Our target is a DinB family protein from Bacteroidota, possibly just one domain of it.

Target sequence: MKQLTTPIASLLSQILQLLEQLTDKEYSNKIALLSDATIGQHIRHIIEFYLELNTGYASGIINYDKRKRDHSIEVDRTCAINKLQQLIAELEKENISLILETDYSTIDSTAELIKTDYMRELAYNLEHTVHHMALIRVGIYMFNRLELPKDFGVAISTIKYRSTCAQ

Starting nanobody: EVQLVESGGGLVQAGESLRLSCAASGSIRKVIAMGWYRQPPGKQREGVAAITSEGNIDYAESVKGRFAISKANAKNTVYLQMNSLRPEDTAVYYCKVLGRIPGYWGQGTQVTVSS

Predicted structure:
């Protein structure tokens, strides 16, 4: 469990550091490099996926496409900070079996049901978090005043893997 | 290991043009975006322009309308066309691969604009 929860907590804490350094205007401003997406939209996407996992932990079923949308997360830095702190505190859970429901096709509206578990979904959300943080790094390329780690958005296991592959 | 080589700098008169290029080579699996920065004498490095693999572009306000960033297909090369150059554009110009870790910088190319 800690092999996944430790790097996830580290990434979410890096996001907290970013949010503490941004203004509300910077959080919600459209960024041309990101096809007019905002930092807040990327942060909301990360948070809502973890929130859907937590809801699905209780119910037994996860559907990220049907996750609850809360647009206040993308415009209110305090809301996002509070959600992130809650998510970090709730990361460590017993590994249980879950069902992932996906919308297979809009043509026939058939849903796929895939057997999974909490640890597998944490691993997916780790990569999902890394993906959005890489896009955020592109979006903030002109933000010279930010004091963020040089490896912002990289999980420890990802760093080790990339070092091995470079050899 | 990613290597970045900038070229095209030089000494020019105000109002003239230069074209910078930056070639990325090495262990490049996927380049999400590339950007140009500059460091004027005695000042901090600042962002100038960036382009993504999807073709999205951004410019600093001080160069908008005068500079144009572009990329060469399939070669991980970006260009910075610098028109209507001004003395305040004098700087060492650097390219960078954005969004990747570790961050990779080039060695820089000097641009000097005399009045």

The site combines a target helix carrying A134, R137 and V138 with loops carrying L33, S35, Y141 and M142. The nanobody meets it with all three CDRs and some framework residues. Numbering is sequential along each chain, not an antibody scheme.

Every structure and binding change here is computed from predicted interfaces, and nothing is measured. Each trial mutates the current lead, the best design so far, and is compared with it.

## Trial 1: D58L and L98F

According to the prediction, the D58L, L98F variant binds far worse than the starting nanobody. Both original residues touch target Y141, and D58, in CDR2, also hydrogen bonds to it. Leucine cannot make that bond, and phenylalanine adds bulk in CDR3. With no reliable pose for the variant, we cannot apportion blame.

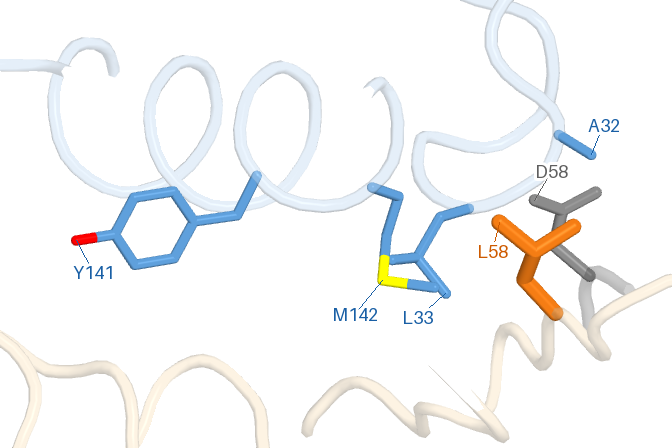
D58L near target L33, Y141 and M142, with the old side chain gray, the new one orange and target residues blue. These views use one predicted model apiece and draw its polar contacts as dashes; a bond that most other predictions lack is treated as absent in the text.

## Trial 2: T52I

T52I seems to hurt predicted binding. Isoleucine rests against target L33 in place of this CDR2 threonine, a reasonable hydrophobic match. But the binder's D58 loses target Y141 and its A60 loses target M142, while CDR3 gains contacts. The larger side chain may change how the nanobody sits.

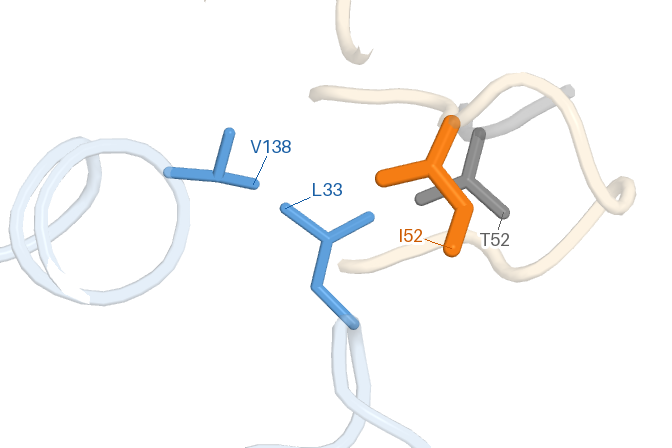
T52I beside target L33 and V138.

## Trial 3: T52R and I101P

Predicted binding under T52R and I101P is severely impaired, and the complex has no dependable pose. Arginine brings a long, charged side chain toward target L33. Proline stiffens CDR3 and replaces an isoleucine lying against target R137, D151 and V154. Either could be responsible.

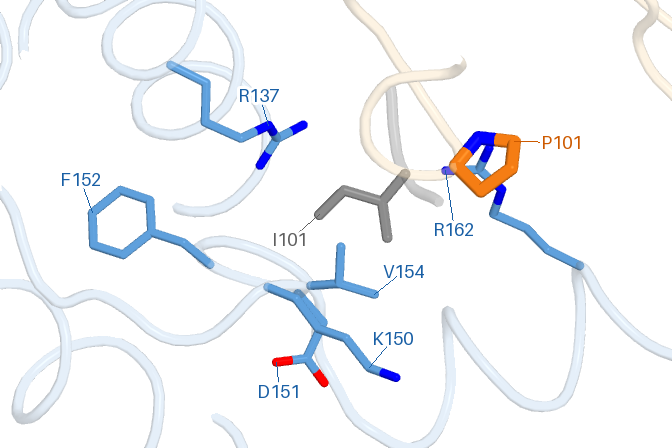
I101P laid onto the earlier pose, near target R137, D151 and V154.

## Trial 4: A33K

Our calculations indicate that A33K strongly disfavors complex formation. The small CDR1 alanine sits against target V138, and with lysine the model cannot place the binder confidently. A tight, nonpolar spot probably has little room for a long, charged side chain.

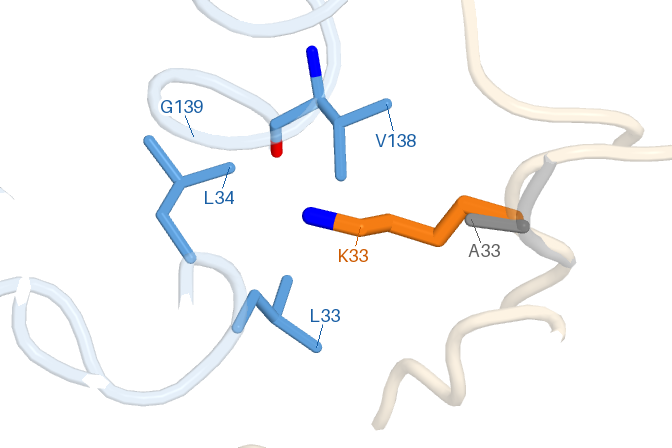
A33K laid onto the earlier pose, near target L33 and V138.

## Trial 5: I57L and R100D

The I57L, R100D variant is predicted to bind better, and it becomes the current lead. Position 57, in CDR2, only grazes target A32 and L33 either way. In CDR3, R100 brushes target R137, whereas aspartate makes no lasting contact. Removing a positive charge near that arginine may relieve repulsion, though the mutations are not separated.

Elsewhere, the backbones of binder G35 and G47 gain hydrogen bonds to target Y141 and N144, respectively, and binder D58 trades Y141 for M142.

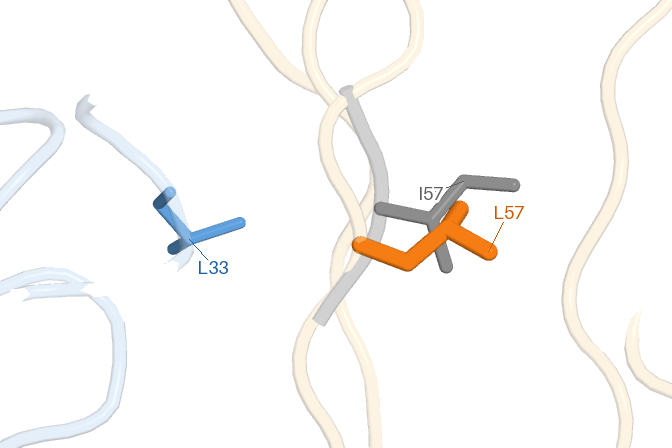
I57L beside target L33.

## Trial 6: N56L and D58V

N56L with D58V seems to hurt badly, leaving no trustworthy predicted pose. In CDR2, N56 hydrogen bonds to target S35 and the backbone of L33, while D58 lies against target A32, L33 and M142. Hydrophobic replacements cannot make the asparagine's bonds, which may explain part of the loss.

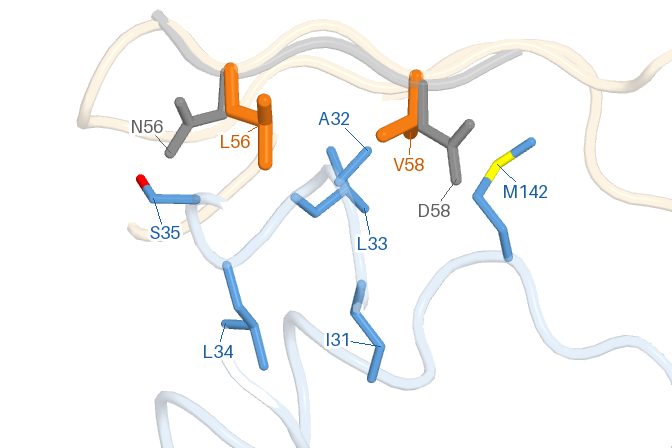
N56L and D58V laid onto the earlier pose, near target L33, S35 and M142.

## Trial 7: A50Y

Modelled binding under A50Y is greatly impaired. This CDR2 alanine nestles among target L33, Y141 and M142. An aromatic ring might suit those neighbors chemically, but no convincing pose emerges, so the likely problem is space.

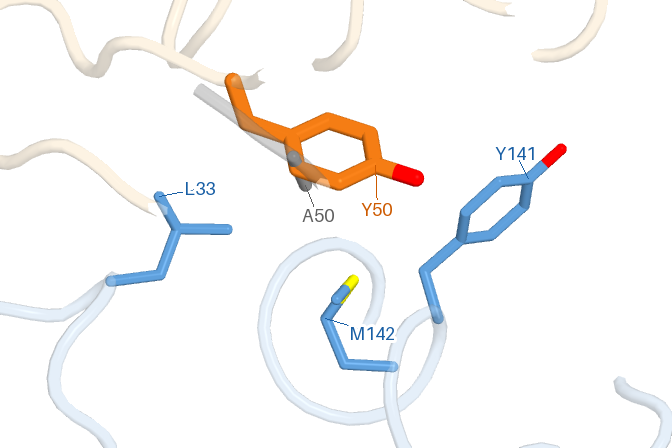
A50Y among target L33, Y141 and M142.

## Trial 8: I32T

The calculations indicate that I32T disfavors the complex. Isoleucine in CDR1 leans on target V138, which the shorter, more polar threonine hardly reaches. The backbone bonds from binder G35 and G47 also go, although others form. This patch of helix appears to prefer hydrophobic cover.

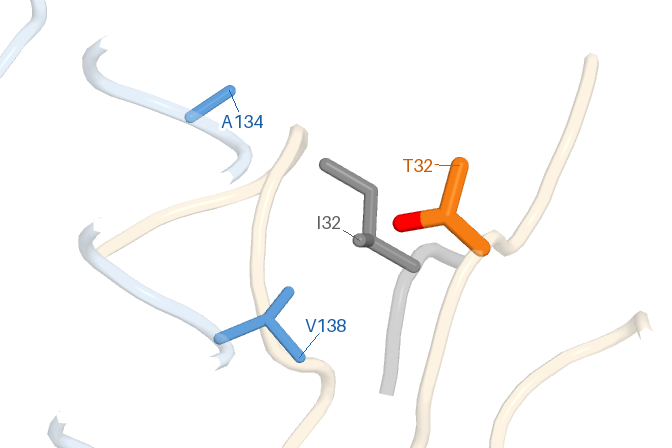
I32T beside target A134 and V138.

## Trial 9: G35W

According to the prediction, G35W binds far worse than the current lead. The CDR1 glycine hydrogen bonds through its backbone to target Y141, and the tryptophan variant has no reliable pose. Having no side chain may be what lets Y141 come so close.

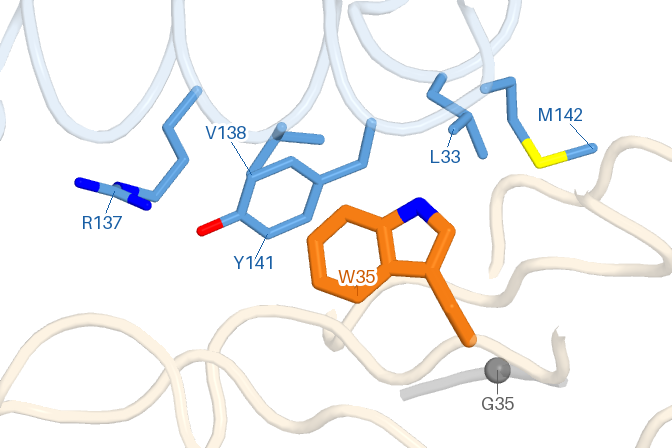
G35W near target V138, Y141 and M142.

## Trial 10: N56I and L57K

Together, N56I and L57K seem to weaken predicted binding. Isoleucine still touches target L33 but gives up the hydrogen bonds to its backbone and to S35. Lysine, like leucine, only skims the target, and binder D58 loses target M142. The missing bonds are the likelier cause, though this pair cannot prove it.

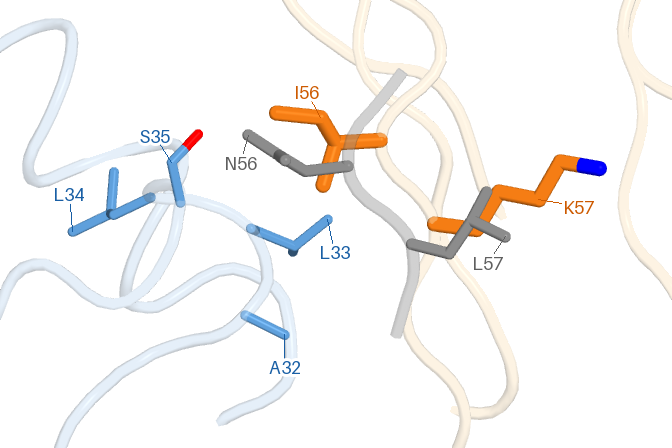
N56I and L57K beside target A32, L33 and S35.

## Trial 11: G35Y and K96P

With G35Y and K96P, predicted binding is impaired. Tyrosine does find a place, touching target Y141 and M142 and hydrogen bonding to the backbone of V138. But the backbone bonds that G35 and CDR3's K96 made to Y141 disappear, and binder A50 and L98 lose that ring too. The new contacts apparently cannot repay the loosened hold on Y141.

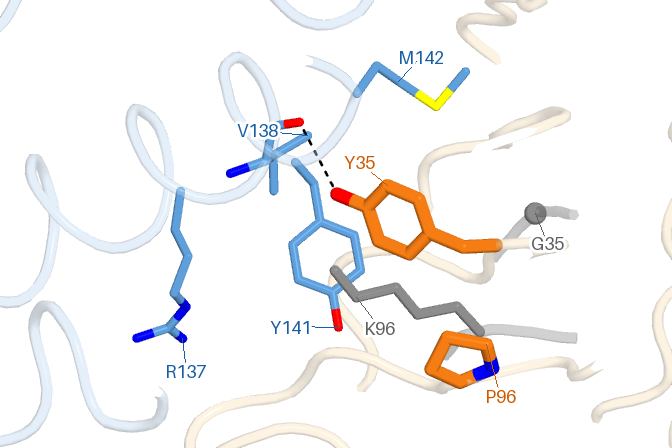
G35Y and K96P near target V138, Y141 and M142.

## Trial 12: G103R

Our calculations indicate that G103R favors complex formation. This CDR3 glycine has no persistent target contact. Arginine reaches target E147, forms a salt bridge with it, and hydrogen bonds to the backbone of L148. A long, positive side chain plausibly suits this acidic spot at the edge of the site.

Binder A33 also moves from target V138 to Y141, and framework Y37 gains a bond to the backbone of target F143. This is now the current lead, carrying I57L, R100D and G103R.

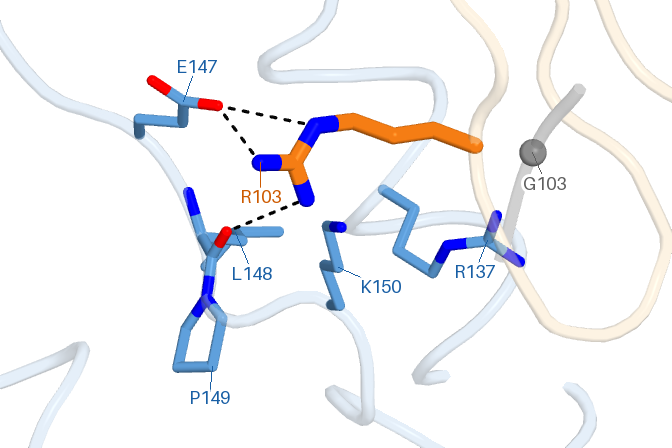
G103R beside target E147 and L148.

## Trial 13: D58W and G99Q

The D58W, G99Q variant is predicted to bind far worse. Tryptophan touches target L33, Y141 and M142, and glutamine keeps the glycine's backbone bond to target R137. Yet the pose shifts: binder A33 and G35 lose their contacts with Y141, and Y37 loses its bond to target F143. Added bulk at either position may displace the nanobody.

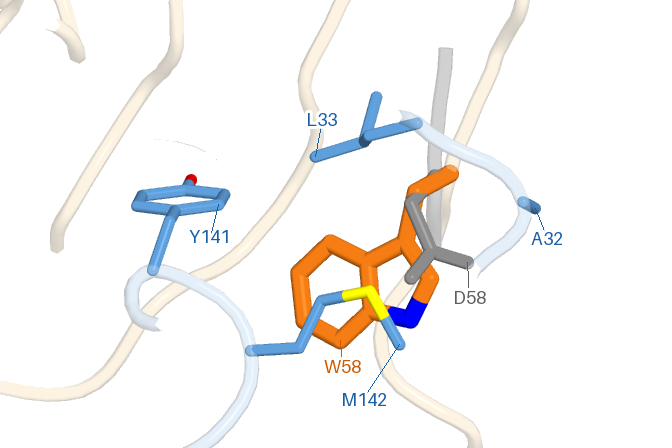
D58W near target L33, Y141 and M142.

## Trial 14: L57F and D100N

L57F with D100N seems to hurt in the model. Position 57 stays peripheral. In the current lead, D100 now has a salt bridge with target R162 and a backbone bond to R137. Neutral asparagine loses both and merely brushes target A134, while contacts around Y141 rearrange. The lost charge is the natural suspect.

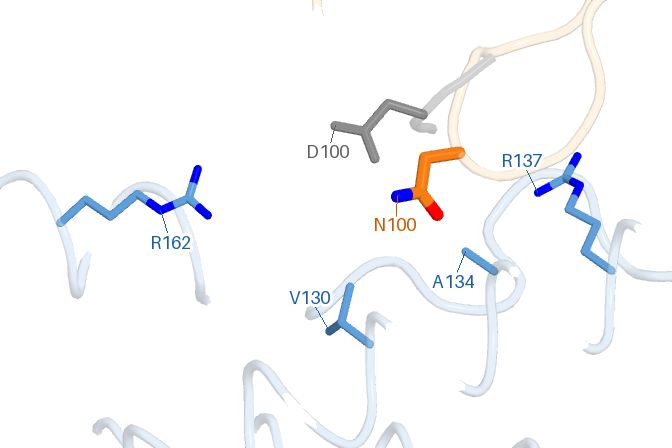
D100N near target A134, R137 and R162.

## Trial 15: D100L

Predicted binding under D100L is sharply impaired. Leucine loses the links to target R137 and R162 and finds no stable contact of its own, and binder A33 and G35 let go of target Y141. This mutation comes alone, so position 100 itself matters, probably because an acid complements the nearby arginines.

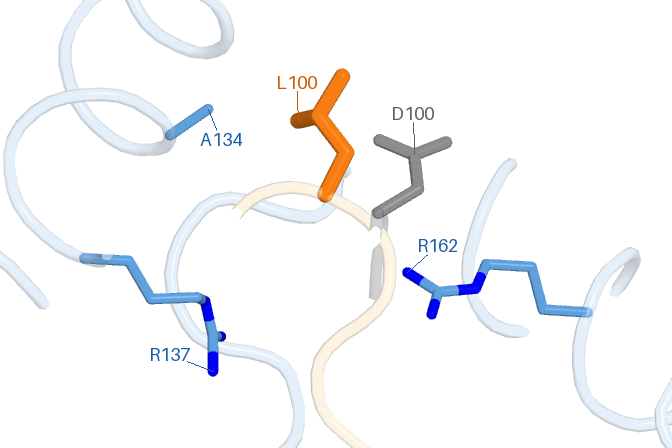
D100L near target A134, R137 and R162.

## Trial 16: L57F and G99S

The calculations indicate that L57F with G99S is roughly neutral, so the current lead stays. Phenylalanine only grazes target A32 and L33, and serine keeps the backbone bond to target R137. Binder D100 loses its own bond to R137, and D58 loses target M142, at little apparent cost. Seeing L57F tolerated here points further toward D100N as the problem in trial 14.

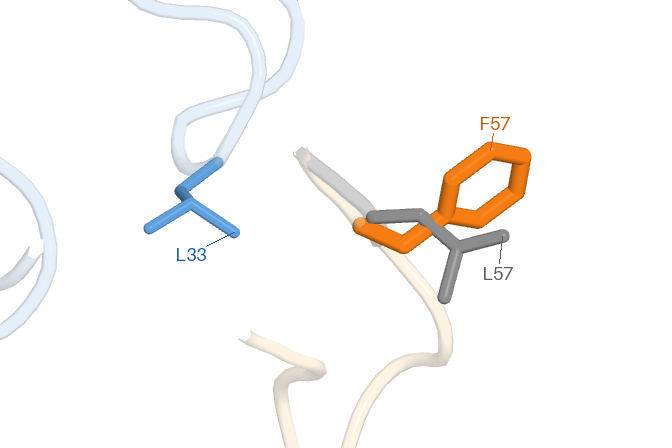
L57F beside target L33.

## Trial 17: A33R and G35R

According to the prediction, the A33R, G35R variant binds far worse, with no credible pose. Both small CDR1 residues contact target Y141. Arginines bring bulk and charge to this close, largely nonpolar fit, and either might disrupt it.

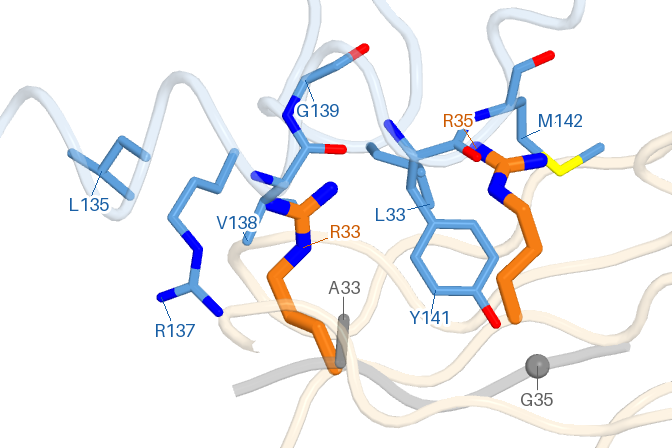
A33R and G35R laid onto the earlier pose, near target R137, V138 and Y141.

## Trial 18: G35M

G35M seems to damage predicted binding severely. The glycine's backbone bond to target Y141 gives way to a complex the model cannot settle. Methionine is flexible and uncharged, so this suggests that size is enough to cause trouble here.

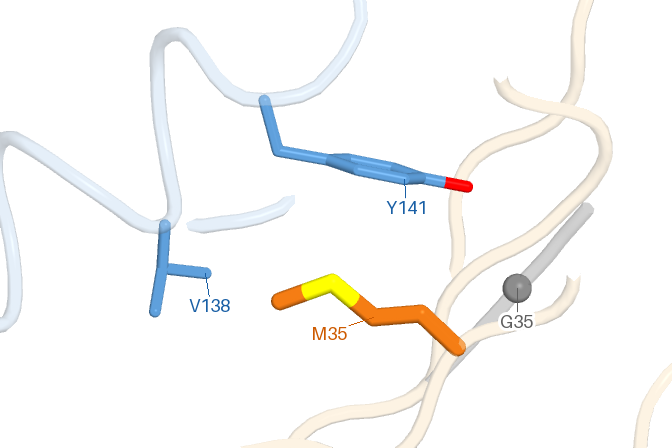
G35M near target V138 and Y141.

## The design and its target

The best design overall comes from trial 12 and carries I57L, R100D and G103R. It is predicted to bind better than the start, with moderate confidence in the interface.

Final sequence: EVQLVESGGGLVQAGESLRLSCAASGSIRKVIAMGWYRQPPGKQREGVAAITSEGNLDYAESVKGRFAISKANAKNTVYLQMNSLRPEDTAVYYCKVLGDIPRYWGQGTQVTVSS

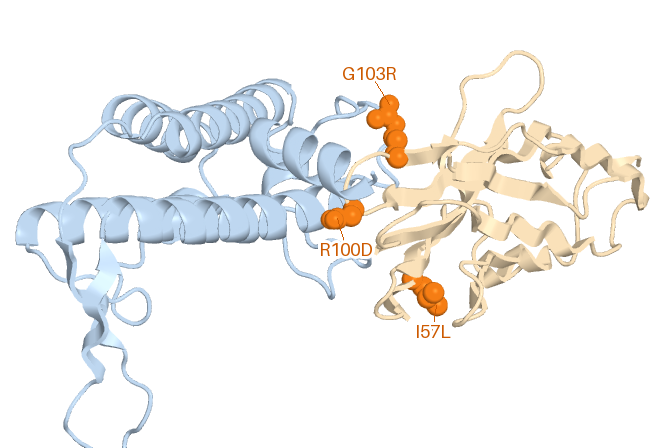
The final complex, with the target pale blue, the binder pale orange and side chains that differ from the start as orange spheres.

So what does this target want? The predictions favor a close fit around its Y141, with small residues at binder positions 33, 35 and 50, and Y37, K96 and L98 also meeting that ring. They favor hydrophobic cover for target V138 from binder I32. Along the target's L33 loop, they favor keeping T52, the hydrogen-bonding N56 and D58, although 56 and 58 are only ever changed in pairs.

In CDR3, they favor complementary charges: an acid at 100 for target R162 and an arginine at 103 for target E147, with I101 kept against target V154. Position 57 looks tolerant, and 99 appears to accept serine. The things to avoid, on these predictions, are bulk near target Y141, hydrophobic replacements for the binder's polar contacts, and loss of the negative charge at 100.